The target is a GNAT family acetyltransferase from Bacillota.

Target sequence: MEDIMIRRFKVEDAKEGSALIKRTLYEVNSKDYEDRFLEDSSIQLSENDLIERAEKNNYYICEENEKIVGIGGIGSYCGKEDEAYIMSVFVLPEYIGKGIGRNIVETLEKDEYALRGNRIEVASSITAVGFYKEMGYRFKNNDSRLNEVEQNYRMEKFLK

Starting nanobody (VHH): EVQLVESGGGLVQTGGSLRLSCTASGSLSSFASIGWYRQVPGTQYELVAGISIDFFTHYEDSVKGRFTISRDNAKNTLYLQMNSLKPEDTGMYYCAGTDSDGEIDSWGQGTQVTVSS

The predicted pose of the binder on its target:
């Protein structure tokens, strides 16, 4: 029986969390993105950046046997009080397909940021579109085209 | 409303470098995306490089490998490092952010970049 737990991110998690993100970017997202994007992304989600993001938003980690196997965050969308934004959802490559990402997103959807409003937005990587569709997210404004400028898909879910 | 102020433009020779800065009066996280745009006289604005509110960066094809966008959220500052500058990079450079619907909501006043041959 695996001991899976989702809890709030702590500063001590930042090094392991950043390493998880970098591994997943290079081992999973690399099939859809060029090296320059992967390098820029890993810098934007470095140890210090995670600490700063977690001070301003609600970040969660998923542990299995005291090992961080997933991460995700939620905050206000563009500073709006009634819309939420899911950010930085990553799962270790060897843990993909085991329900970790679903458990993380379901936890984020119960967070105070999600519950105070009725809309959640995410900027999904090309890699993650299928996952967010399974979670009930749909393309914002029914626009299923890749945002060539941002290199992502803007997806949303309405709660109730 | 968040105000944006650009700096760092100037006159440089072909092959030179400049670093542009854009300081915001508030949080950069209030924008759905923020980026650098340029305009040569009599033309439309052209996106040069941008960052979404998460971590997605992008570049216009002609500047890939030469320009690097970055931001420092603690300082509410967006940067554009421009290397290997060419005369066709000459123009007025603007920092601009998009609102929640993806429409440009805030513009800076611009900083001139002139690349001499």
């Amino acid at each position: 029986m695996e001991d899976i737990m989702i809890r709030r991110f702590k500063v001590e998690d930042a090094k392991e969390g950043s390493a998880l993100i970098k591994r997943t970017l290079y081992e999973v997202n690399s099939k859809d993105y060029e090296d320059r994007f992967l390098e820029d992304s890993s810098i934007q989600l470095s140890e210090n950046d995670l600490i700063e993001r977690a001070e301003k938003n609600n970040y969660y980690i998923c542990e299995e046997n005291e090992k961080i196997v997933g991460i995700g965050g939620i905050g206000s969308y563009c500073g709006k009080e009634d819309e939420a934004y899911i950010m930085s959802v990553f799962v270790l490559p060897e843990y993909i397909g085991k329900g970790i990402g679903r458990n993380i997103v379901e936890t984020l959807e119960k967070d105070e940021y999600a519950l105070r409003g009725n809309r959640i937005e995410v900027a999904s990587s090309i890699t993650a579109v299928g996952f967010y569709k399974e979670m009930g997210y749909r393309f914002k404004n029914n626009d299923s085209r890749l945002n060539e400028v941002e290199q992502n898909y803007r997806m949303e879910k309405f709660l109730k | 409303e968040v105000q944006l102020v650009e700096s760092g433009g100037g006159l440089v020779q072909t092959g030179g470098s400049l670093r542009l800065s854009c300081t915001a009066s508030g949080s950069l996280s209030s924008f759905a995306s923020i980026g650098w745009y340029r305009q040569v006289p009599g033309t439309q604005y052209e996106l040069v490089a941008g960052i979404s509110i998460d971590f997605f960066t992008h570049y216009e094809d002609s500047v890939k490998g030469r320009f690097t966008i970055s931001r420092d959220n603690a300082k509410n500052t967006l940067y554009l490092q421009m290397n290997s500058l060419k005369p066709e990079d000459t123009g007025m450079y603007y920092c601009a952010g998009t609102d929640s619907d993806g429409e440009i909501d805030s513009w800076g006043q611009g900083t001139q970049v002139t690349v001499s041959s």

All structures here are predicted, and each binding outcome comes from scoring their interfaces, not from measurement.

The first candidate makes S29T in CDR1 and D54R and F55Y in CDR2. Binder S29 grazes target C78 and G79, D54 salt-bridges target R53, and F55 lies against target F37, L45 and F90. Predicted binding is greatly reduced, so the starting design remains the reference. No reliable pose emerges, though an arginine facing R53 plausibly turns attraction into repulsion.

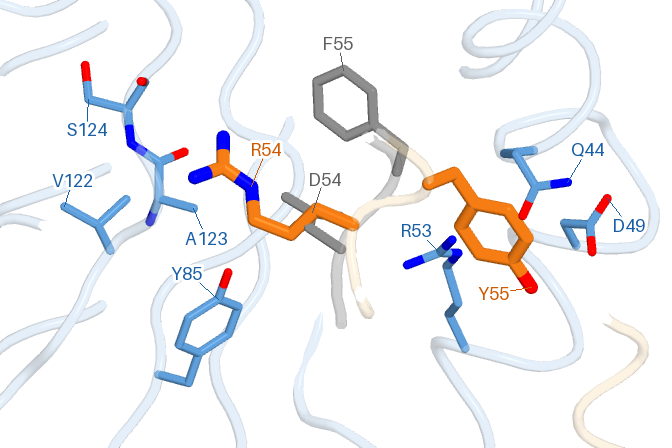
D54R and F55Y laid onto the starting pose near target R53 and Y85, with old side chains gray, new ones orange and target residues blue. Throughout, dashed lines are the polar contacts of just the one model drawn; some don't hold up in repeat predictions, and the text doesn't count them.

Next come S29D and A32Y in CDR1, where A32 hydrogen-bonds target R154 through its backbone. The pair is predicted to stabilize the complex and becomes the reference. Y32 rests against target Y77, C78, E150 and R154 and hydrogen-bonds E150, while D29 stays peripheral. The ring probably fills space alanine leaves empty, although the replacements are not tested separately.

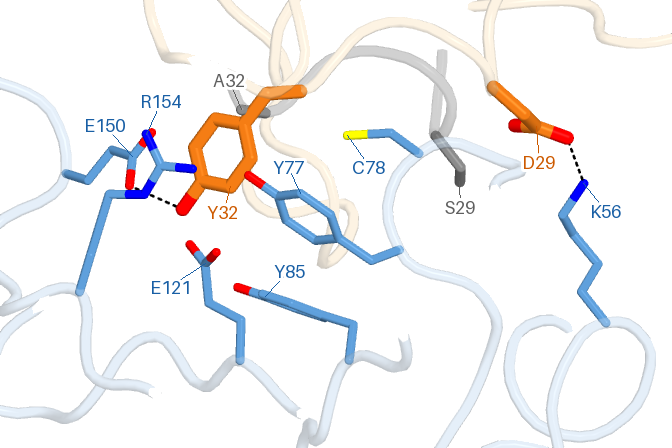
A32Y and S29D with target K56, Y77, E150 and R154.

H58K and S100V alter two polar residues. H58 hydrogen-bonds the backbone of target V149; S100, in CDR3, bonds to target K80 and, through its backbone, to Y77, K140 and R154. This candidate is far inferior by the score. Without a trustworthy pose, contacts cannot explain why.

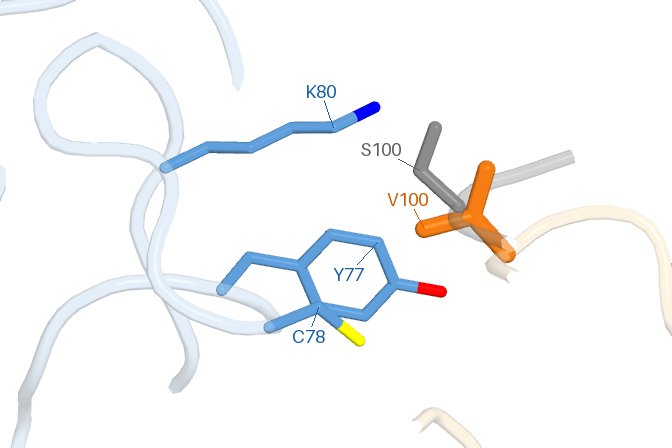
S100V beside target Y77, C78 and K80.

S30N, Y32H and S100T replace a serine skimming target C78, the tyrosine lying against target Y77 and E150, and the serine bonded to target K80. Predicted binding is reduced. H32 hydrogen-bonds target Y77, E150 and R154 but packs only against R154, and T100 lacks the K80 bond. Added polar contacts apparently do not repay lost packing.

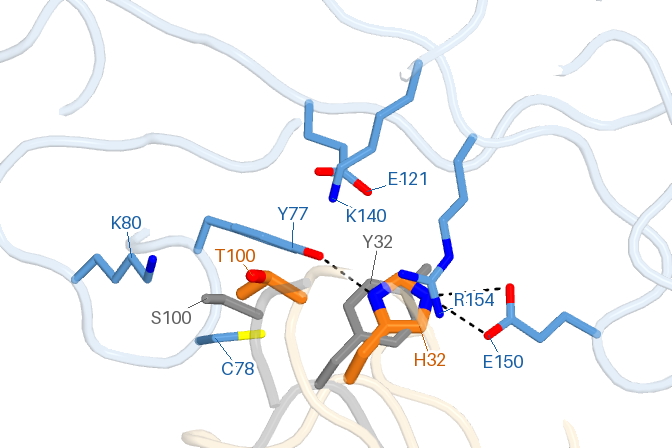
Y32H and S100T among target Y77, K80, E150 and R154.

In CDR2, S52N, D54V and H58L change residues that respectively brush target E150, bond through the backbone to R53, and hold V149. Together they are predicted to destabilize the complex. V54 gains packing against target Y85, but L58 cannot make histidine's hydrogen bond and also leaves E150, which may loosen the hold on that target loop.

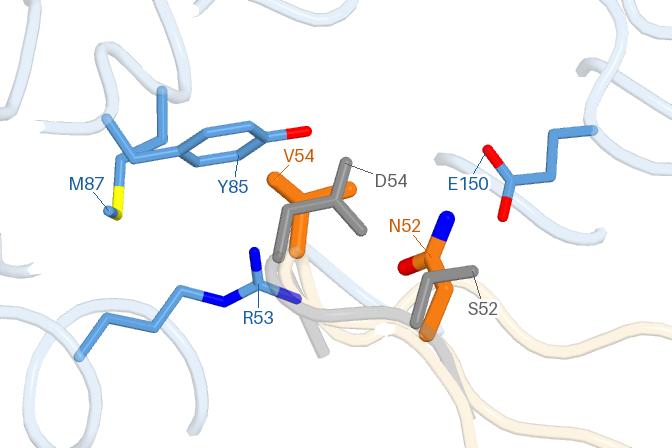
D54V and S52N near target R53, Y85 and E150.

Y32Q and S100P replace two residues that both lean on target Y77 and C78. The result is inferior by the score. P100 keeps that packing, whereas Q32 retains only target R154, suggesting that a flexible amide is a poor substitute for the broad ring.

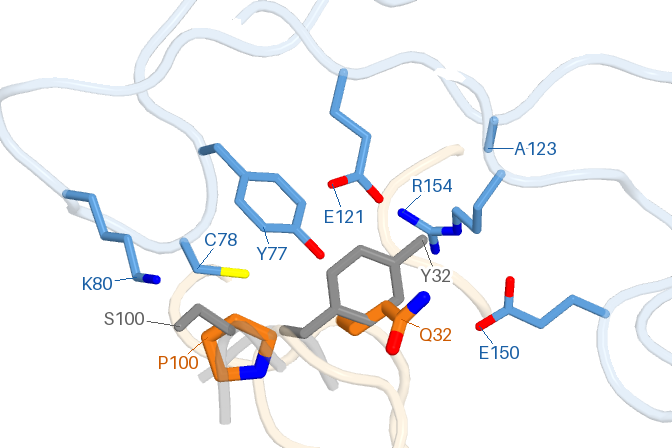
Y32Q and S100P with target Y77, C78, K80 and R154.

Y32S and D54Q change the same tyrosine and the aspartate whose backbone meets target R53. Predicted binding is reduced. Q54 reaches target Y85 and A123, but S32 scarcely contacts the tyrosine's former partners, probably leaving a gap.

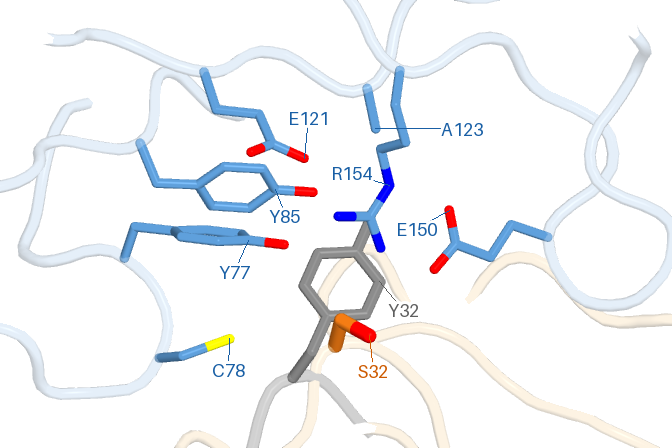
Y32S facing target Y77, C78, E150 and R154.

Another candidate combines Y32Q and S100P with H58R, at the histidine beside target V149 and E150. It is predicted to destabilize the complex. R58 hydrogen-bonds the backbone of target E148 and Q32 bonds to target Y77, but most of the ring's packing disappears. Binder D54 also approaches target E150, a likely source of repulsion.

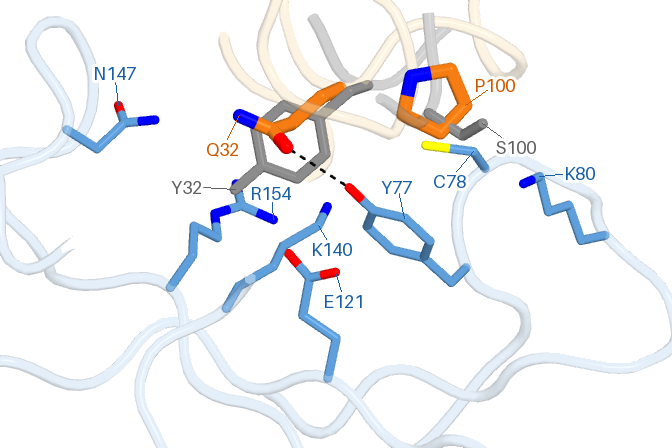
Y32Q and S100P amid target Y77, C78, K140 and R154.

I53L accompanies S100P; I53 sits against target Y77 and Y85, and S100 against Y77 and C78. Predicted binding is essentially unchanged, and the reference stays. L53 adds target C78, while P100 preserves the backbone hydrogen bonds and packs against target K80. Proline thus seems tolerable, pointing toward Y32Q as the liability in the earlier combinations.

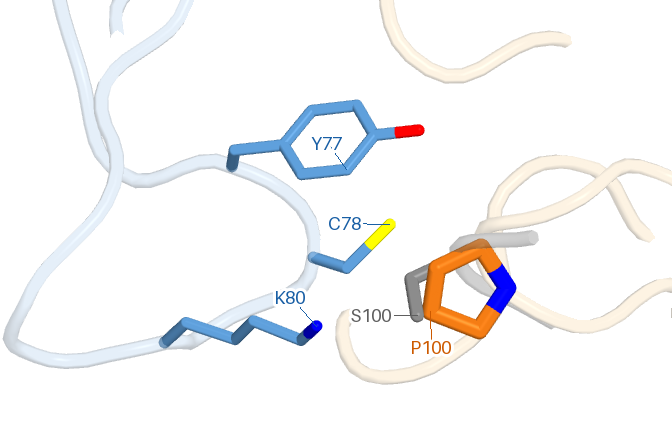
S100P next to target Y77, C78 and K80.

I53F, D54T and F55Y rework consecutive CDR2 residues. In the reference, I53 contacts target Y77 and Y85, D54 bonds to target R53, and F55 lies along target R53 and K56. Predicted binding is improved, and all three are carried forward. The pose shifts: F53 covers target Y77, C78 and Y85, T54 packs against Y85 and hydrogen-bonds E150, and Y55 merely grazes Q44. Binder Y32 also gains a bond to Y85. Fuller aromatic packing and a neutral hydroxyl near the acidic E150 may both contribute.

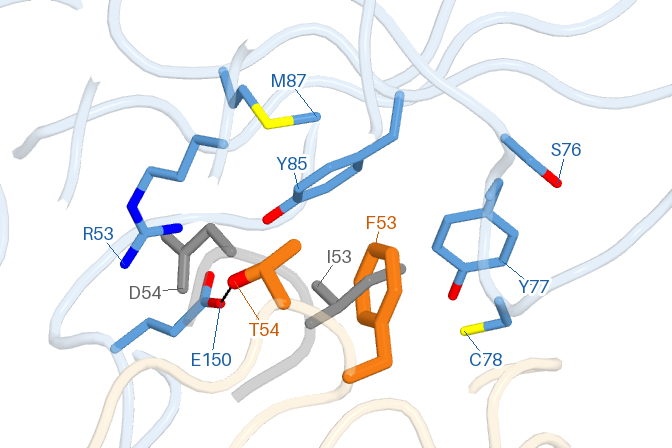
I53F and D54T with target R53, Y77, C78, Y85 and E150.

F56I, T98E and S100T follow. F56 touches target F37, S41, Q44 and E150, T98 hardly reaches target N147 and R154, and S100 rests on target Y77 and C78. This candidate is superior by the score and becomes the reference. E98 salt-bridges R154 and hydrogen-bonds N147, T100 adds packing against target K80, and I56 keeps only E150. The longer, acidic side chain at 98 plausibly helps offset the losses, including binder D101's salt bridge to K80, but no replacement is isolated.

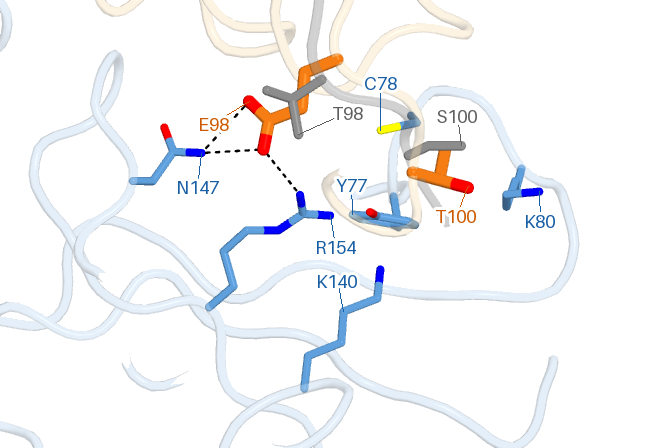
S100T and T98E near target Y77, K80, N147 and R154.

I34M, H58K and T100P involve a residue without steady target contact, the histidine against target V149 and Q151, and the threonine against target Y77, C78 and K80. Predicted binding is sharply reduced. The replaced positions keep their contacts, so these do not explain the drop. Position 34 usually points into a nanobody's core, where methionine might disturb loop support, and H58K also appears in an earlier large loss.

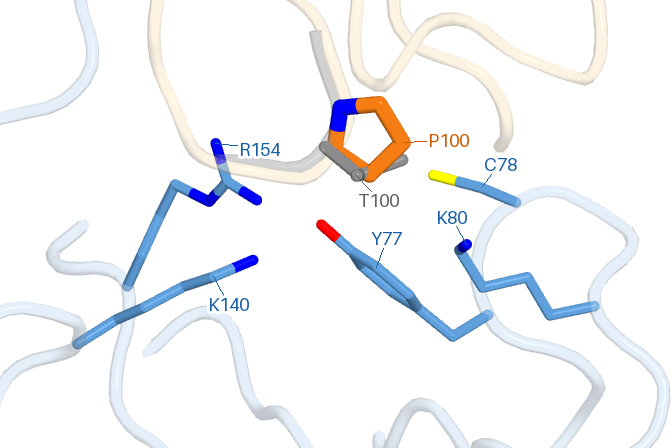
T100P beside target Y77, C78, K80, K140 and R154.

D29P, S30N and Y32P all fall in CDR1, where D29 and S30 skim target C78 and Y32 hydrogen-bonds target Y85 and E150. The set is predicted to destabilize the complex. In a shifted pose, P29 meets C78 and N30 bonds to target N57, S76 and C78. P32 retains some packing but has no hydroxyl for the tyrosine's bonds, and the prolines may constrain the loop unfavorably.

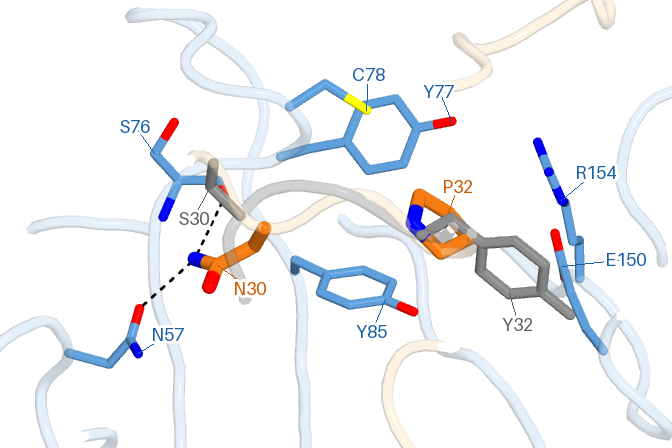
Y32P and S30N near target N57, S76, C78 and Y85, with the old binder laid onto the new pose.

S33N, T54S and I56L change residues packed against target V149, Y85 and E150, respectively. By the score, the candidate is inferior. N33 adds a hydrogen bond to target N147, but S54 loses Y85 and E150, and L56 trades E150 for target Q44. Threonine's methyl group may both supply packing and orient its hydroxyl.

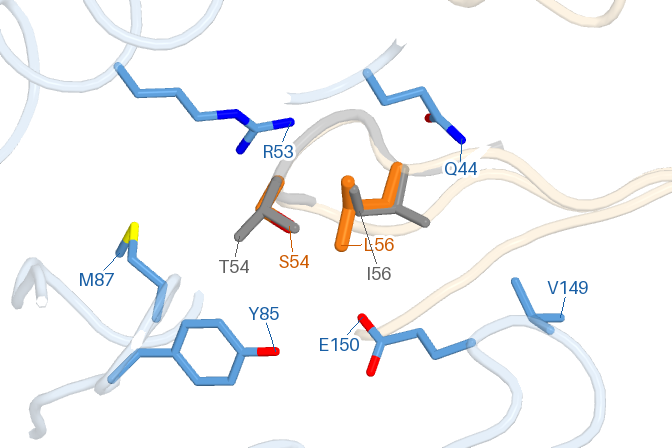
T54S and I56L with target Q44, R53, Y85 and E150.

Y32A, F53Y and D101V alter the two rings over target Y77, C78 and Y85, plus an aspartate whose backbone bonds to target N141. They are predicted to destabilize the complex severely. Y53 keeps its packing and bonds to the backbone of target S76, and V101 retains N141, but A32 makes only glancing contact. Removing the ring at 32 is the likeliest cause.

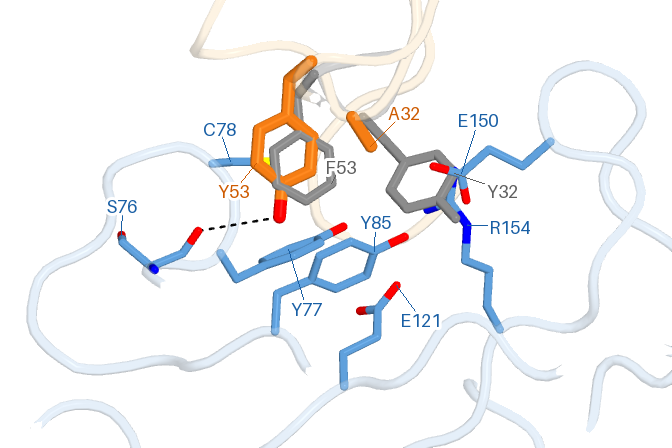
Y32A and F53Y among target S76, Y77, C78 and Y85.

With I51L, H58Y and G102D, the old residues respectively graze target V149, press against V149 and Q151, and brush R154. Predicted binding is reduced. D102 forms a salt bridge with R154, yet Y58 loses Q151, binder T100 loses its bond to R154, and binder T54 and I56 lose their hold on target E150. The new charge pair seems insufficient to cover these scattered losses.

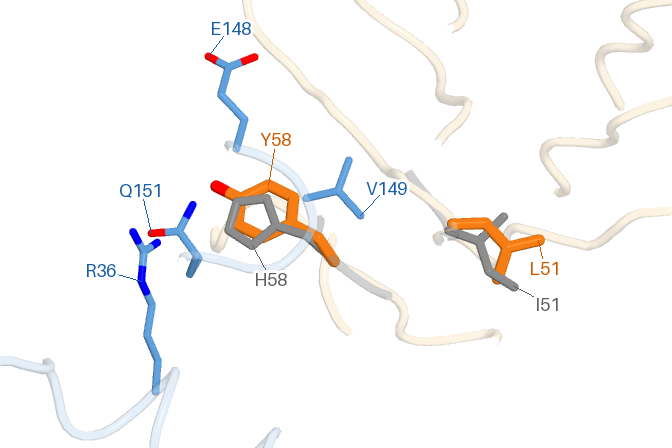
H58Y and I51L near target E148, V149 and Q151.

The best design overall carries S29D, A32Y, I53F, D54T, F55Y, F56I, T98E and S100T. Its predicted binding is greatly improved over the start, and its interface is modelled with confidence.

Final nanobody: EVQLVESGGGLVQTGGSLRLSCTASGSLDSFYSIGWYRQVPGTQYELVAGISFTYITHYEDSVKGRFTISRDNAKNTLYLQMNSLKPEDTGMYYCAGEDTDGEIDSWGQGTQVTVSS

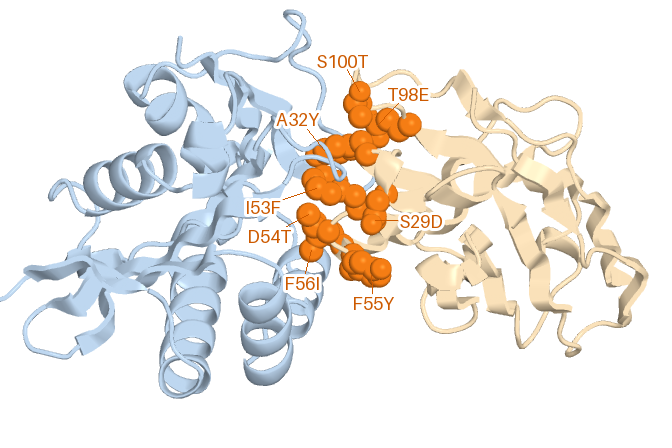
The final complex, with the target pale blue, the binder pale orange and side chains differing from the start as orange spheres.

The predictions favor aromatic side chains at binder positions 32 and 53, covering target Y77, C78 and Y85. Tyrosine at 32 has the strongest support: it also engages target E150 and R154, and every candidate replacing it fares worse, though always alongside other changes. Around these rings, the models favor threonine at 54 to bond with target E150, histidine at 58 against target V149 and Q151, and glutamate at 98 facing target R154 and N147. Position 100 suits a compact residue, such as threonine, that preserves its backbone bonds to target Y77, K140 and R154.

The same predictions argue against shrinking Y32, replacing H58, especially with lysine, or putting arginine at 54 near target R53. They also disfavor gaining a hydrogen bond or salt bridge at the expense of established packing.